A phenylalanine in a loop of the target stands out at this site, surrounded by several of the binder's side chains. The target is an HTH LytTR-type domain-containing protein from Spirosoma, and its partner is a 94-residue minibinder. All structures and binding effects here are computed predictions, not experimental findings.

Target sequence: MDTLLLPHFTTKRSVPVASIEYLEAMGNYTTVHLIGNKPMIVAITLKRFSERLPGFLRIHKGTLVNPDHIVAYKTRFTVTPYVQLSKDRQLAISRRQTKRLKPQLASFPWCTAKI

Starting binder: NKRRYIRERRNPLGNIVVLYKDENGKYWAQMRLPGEPEESGDPMPIKDFLKLFLLSFDEEIREELKKVDLDDGEAVFDELMKAFEEQAEKERRQ

That phenylalanine is target Phe9. Each candidate mutates the template, meaning the best binder so far.

## Candidate 1

If Q30W+E39D+S56F is made, binding is predicted to be far poorer. Binder Gln30 originally grazes target Tyr29, binder Glu39 meets target Ile44, and binder Ser56 touches target Phe9 while hydrogen-bonding to the target's Pro39 backbone. The mutant cannot be placed reliably; crowding is plausible, but no single mutation can be blamed.

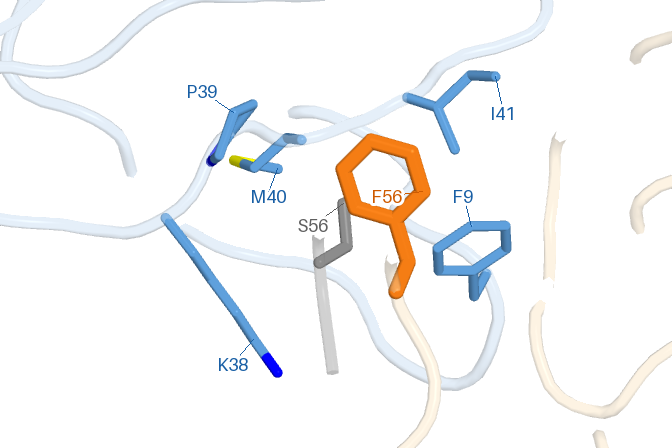
S56F near target Phe9 and Pro39, with the old side chain gray, the new one orange and target residues blue. Throughout, dashed lines are the polar contacts of just the one model drawn; some don't hold up in repeat predictions, and the text doesn't count them.

## Candidate 2

The modeled complex suggests that S40P leaves binding about level with the template. This binder loop residue bonds to target Asn28 through its backbone, and proline keeps that link. The template retains serine.

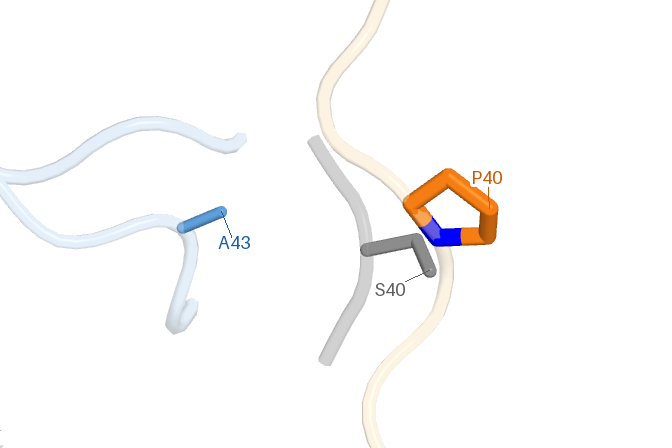
S40P beside target Ala43.

## Candidate 3

With E39W, predicted affinity will probably stay put. Tryptophan preserves the loop's contact with target Ile44 and reaches target Pro7, but binder Leu52 loses target Met26. Gains and losses may cancel, and the template stands.

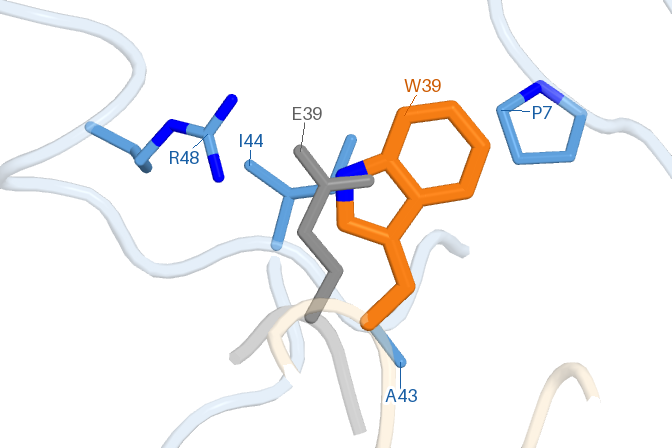
E39W with target Pro7, Ile44 and Arg48.

## Candidate 4

The entry for E91H is a predicted regression from the template. Glutamate, in the binder's third helix, hydrogen-bonds to target His8. Histidine may be a poor substitute for that flexible, charged acceptor, though there is no dependable structure to check.

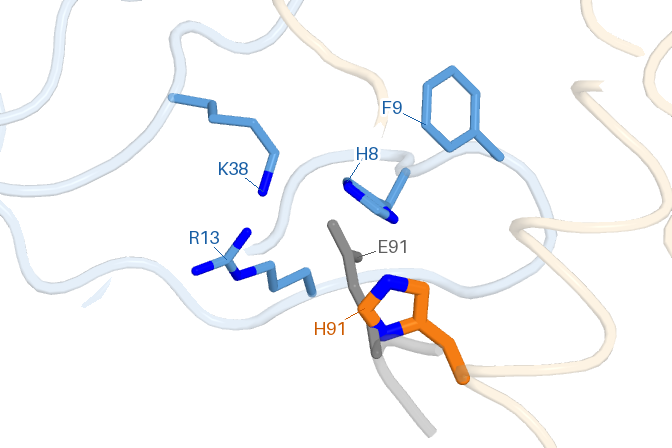
E91H near target His8 and Arg13.

## Candidate 5

Consider G41T, which is expected to worsen binding greatly. The binder's loop glycine lies lightly against target Asn28, Tyr29 and Ala43. The mutant's placement is uncertain, but a branched side chain may lack room or strain the loop.

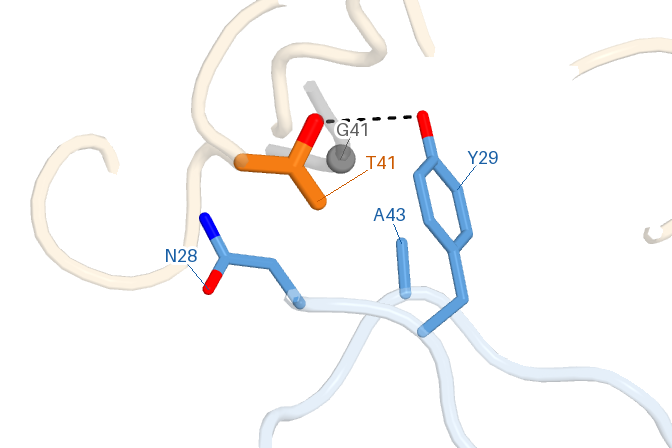
G41T among target Asn28, Tyr29 and Ala43.

## Candidate 6

Basically, L33Y pushes predicted binding sharply upward. Leucine, on the binder's third strand, contacts only target Pro7. Tyrosine keeps that contact, extends to target Ala43 and Ile44, and hydrogen-bonds to the Ala43 backbone. A ring tipped with a hydroxyl seems well suited to this nonpolar patch with an available backbone partner. This becomes the template.

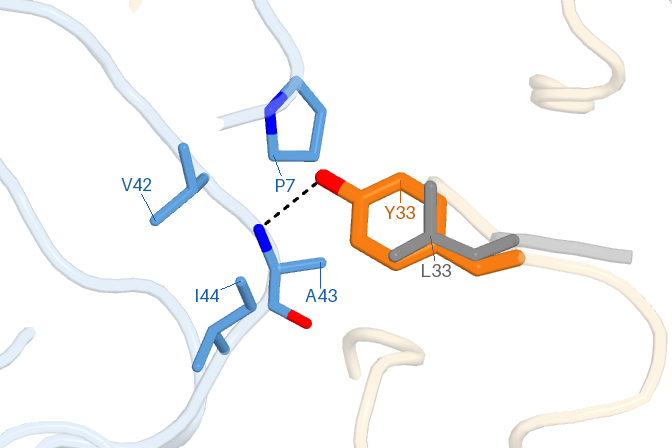
L33Y with target Pro7, Ala43 and Ile44.

## Candidate 7

If S40P is made on this new template, modeled binding is poorer. The backbone bond to target Asn28 survives, but binder Met31 leaves target Ala43, and binder Glu39 loses a salt bridge to target Arg48. Proline was tolerated earlier, so the cost of its rigidity may depend on its neighbors.

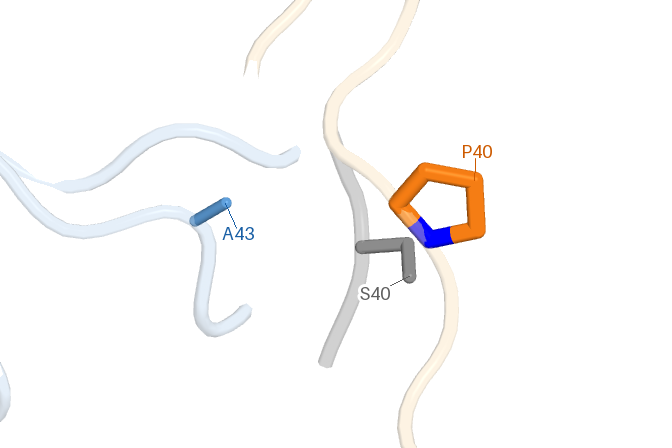
S40P next to target Ala43.

## Candidate 8

The modeled complex suggests that F84Q loosens binding. Glutamine still reaches target Phe9 from the third helix, but a polar amide is probably a poorer partner for that ring than another aromatic. Binder Ser56 also loses its bond to target Pro39.

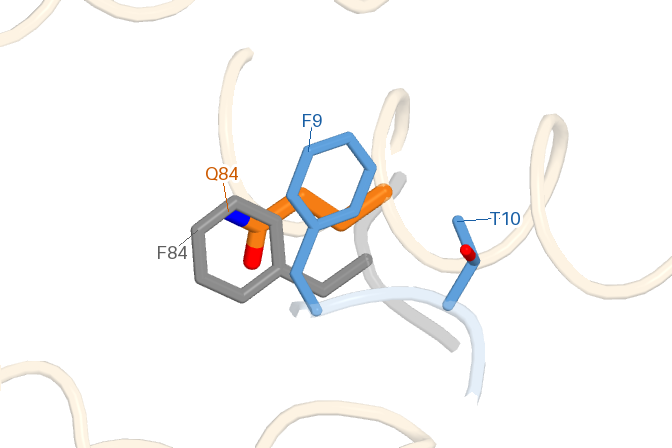
F84Q beside target Phe9 and Thr10.

## Candidate 9

With L13D, predicted affinity increases. The loop leucine only brushes target Lys12, whereas aspartate rests against target Thr11, and binder Met44 gains contact with target Met26. A negative charge may suit the nearby lysine, although no salt bridge appears. The mutation joins the template.

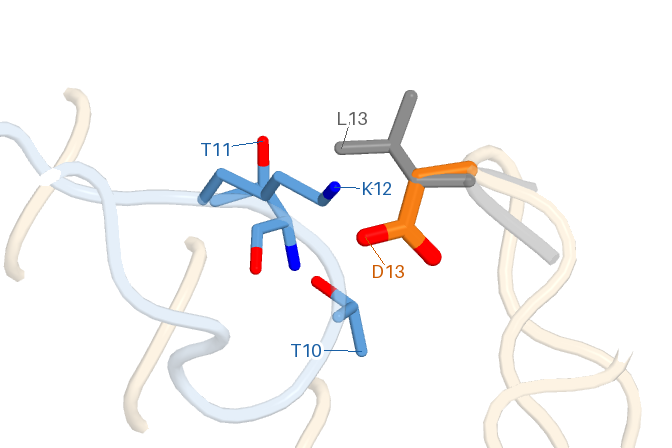
L13D near target Thr10, Thr11 and Lys12.

## Candidate 10

For F53Y, the prediction reads as essentially no change. Either ring lies against target Ile41 from the binder's first helix, and the hydroxyl finds no partner. The template keeps phenylalanine.

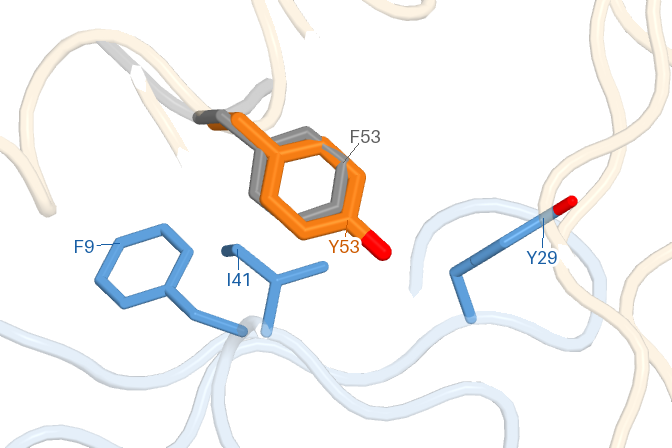
F53Y with target Phe9, Tyr29 and Ile41.

## Candidate 11

Consider M31Q, which tends to leave modeled binding alone. Glutamine gives up contact with target Ala43 but keeps this strand's backbone hydrogen bond to target Tyr29, which may matter more than the side chain. The mutation is not retained.

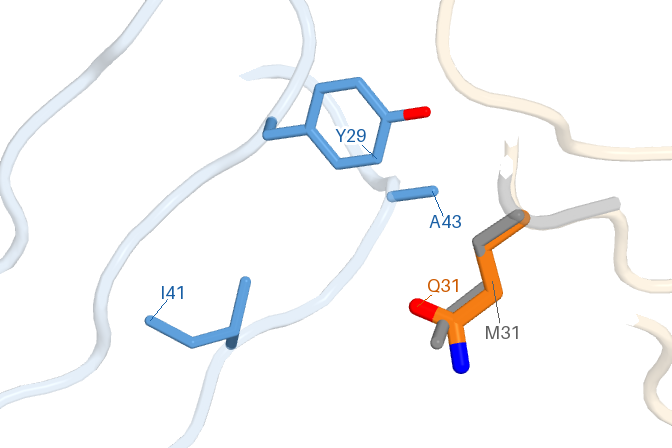
M31Q near target Tyr29, Ile41 and Ala43.

## Candidate 12

Basically, E36L moves predicted binding neither up nor down. Neither residue touches the target steadily from this loop. A bond to the target's Phe9 backbone passes from binder Asn11 to binder Asn15, and the template is unchanged.

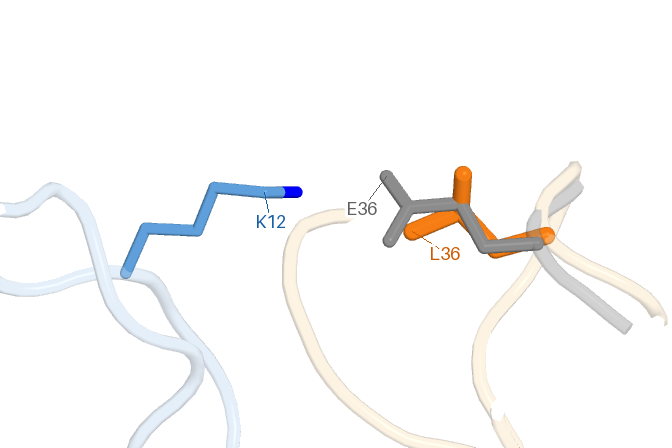
E36L and target Lys12.

## Candidate 13

If S40T+D42H+S56Y is made, binding is expected to be much poorer. Binder positions 40 and 42 keep their backbone bonds, but histidine loses aspartate's additional hydrogen bond to target Asn28. Binder Tyr56 still meets target Phe9, yet trades the bond to target Pro39 for one to target His8. Either lost bond could matter; their effects cannot be separated here.

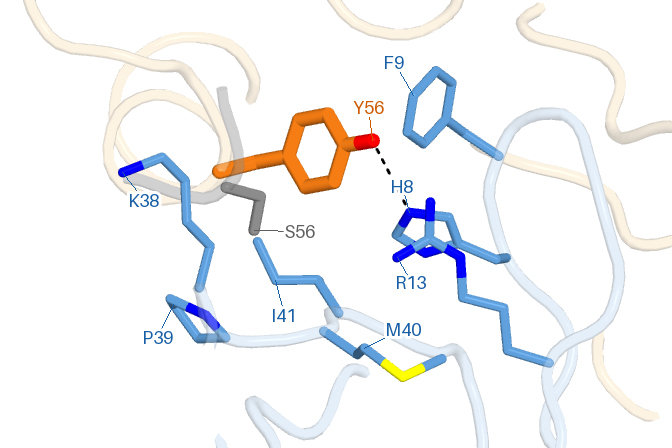
S56Y among target His8, Phe9 and Pro39.

## Candidate 14

The modeled complex suggests that F53Y+L55K+A88I tightens binding. Binder Tyr53 now touches target Phe9 as well as Ile41, while binder Lys55 largely gives up leucine's contact with target Pro39. In the third helix, binder Ile88 settles against target Phe9 and Thr11, where alanine hardly reached the target.

Fuller enclosure of target Phe9 is a plausible explanation. F53Y alone made little difference, which implicates the other mutations or the combination. All three enter the template.

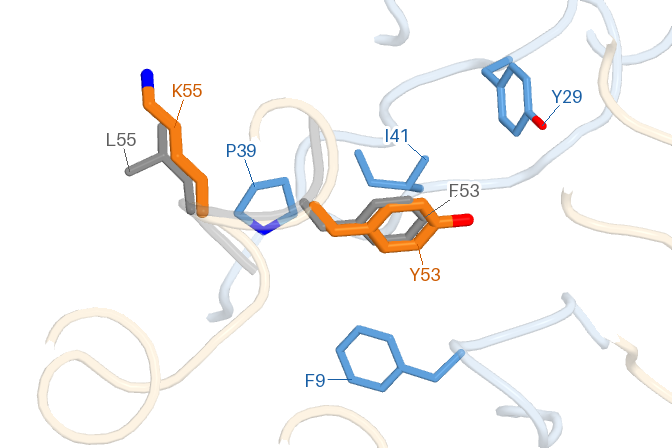
F53Y and L55K with target Phe9, Tyr29, Pro39 and Ile41.

## Candidate 15

With V17I+F49V+F84V, predicted affinity falls steeply. Binder Ile17 loses a faint contact with target Thr10, binder Val49 no longer reaches target Tyr29, and binder Val84 offers target Phe9 a smaller surface. Removing aromatic partners from both target rings is a likely cause, though no mutation is isolated.

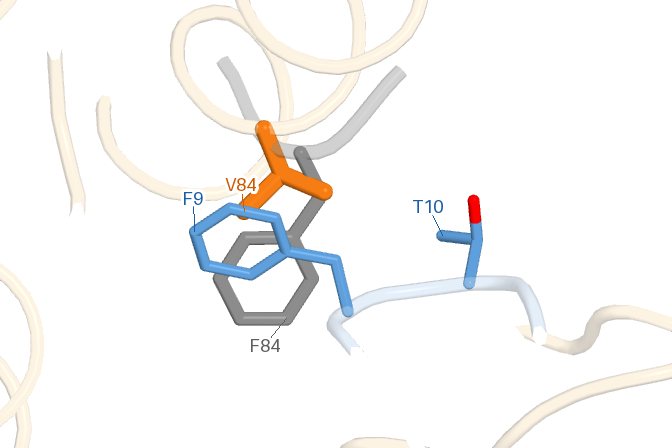
F84V beside target Phe9 and Thr10.

## Candidate 16

The entry for G41N+F57W+F84L is a large predicted regression. In the template, binder Phe57 and Phe84 both contact target Phe9, and binder Gly41 skims target Asn28, Tyr29 and Ala43. Both regions may be disturbed, but without a trustworthy complex the cause remains open.

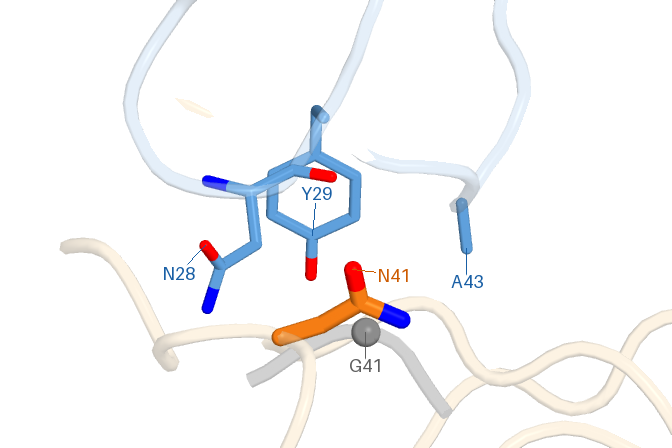
G41N near target Asn28, Tyr29 and Ala43.

## Candidate 17

Consider G41I, which is predicted to worsen binding. Isoleucine presses against target Asn28, Tyr29 and Ala43 more fully than glycine does, but neighboring binder Asp42 loses its hydrogen bonds and packing with target Asn28. The added bulk appears to displace more valuable polar contacts.

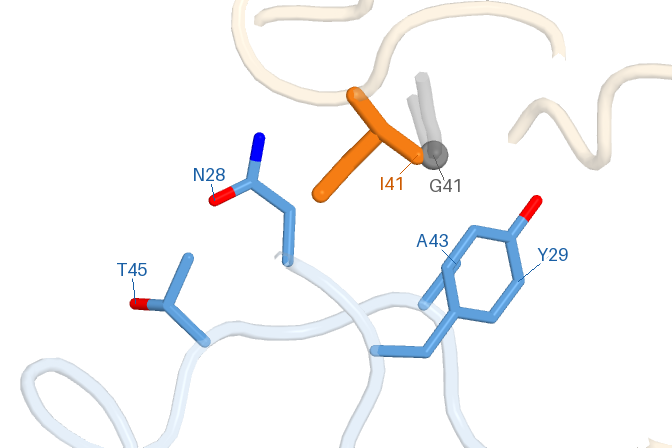
G41I among target Asn28, Tyr29, Ala43 and Thr45.

## Candidate 18

Basically, M31A+D42S+K55V leaves predicted binding about where it is. Binder Ala31 sheds side-chain contacts with target Phe9, Tyr29 and Ala43 but keeps its backbone bond. Binder Ser42 preserves the hydrogen bonds to target Asn28 and Tyr29, and binder Val55 gains contact with target Pro39, perhaps offsetting the losses. The template stands.

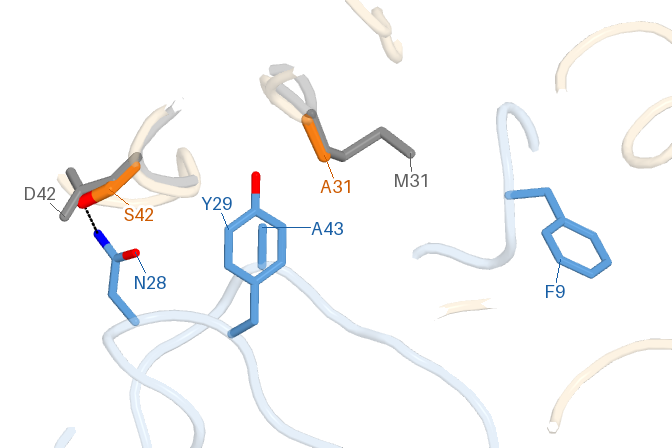
D42S and M31A with target Phe9, Asn28, Tyr29 and Ala43.

## What the target wants

The best design is candidate 14, which carries L13D+L33Y+F53Y+L55K+A88I. It is predicted to bind far better than the start, with a confidently modeled interface.

Final binder: NKRRYIRERRNPDGNIVVLYKDENGKYWAQMRYPGEPEESGDPMPIKDFLKLYLKSFDEEIREELKKVDLDDGEAVFDELMKAFEEQIEKERRQ

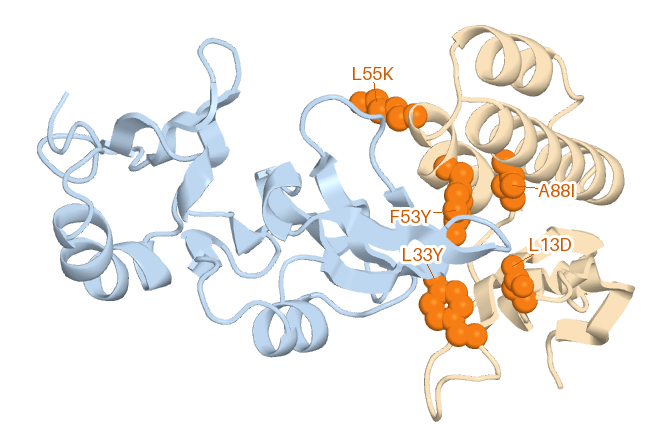
The final complex, with the target pale blue, the binder pale orange and side chains that differ from the start as orange spheres.

The predictions favor a hydrophobic enclosure for target Phe9, here including binder Tyr53, Phe57, Phe84 and Ile88, with binder Phe49 and Leu52 covering target Tyr29. The clearest single gain is tyrosine at binder position 33, which spans target Pro7 and Ala43 and bonds to the backbone. At the binder's polar positions, the predictions prefer aspartate to leucine at 13 and glutamate to histidine at 91.

They also favor preserving the hydrogen bonds to target Asn28, Tyr29 and Pro39. In the binder, that suggests glycine at 41, a small polar residue such as aspartate or serine at 42, and serine at 56, while positions 31, 36 and 39 tolerate the replacements tried. Avoid bulk at 41, glutamine at 84, and proline at 40 alongside Tyr33. Large aromatics at 56 and smaller side chains at 49 and 84 also look unfavorable, though that evidence comes mostly from combined mutations.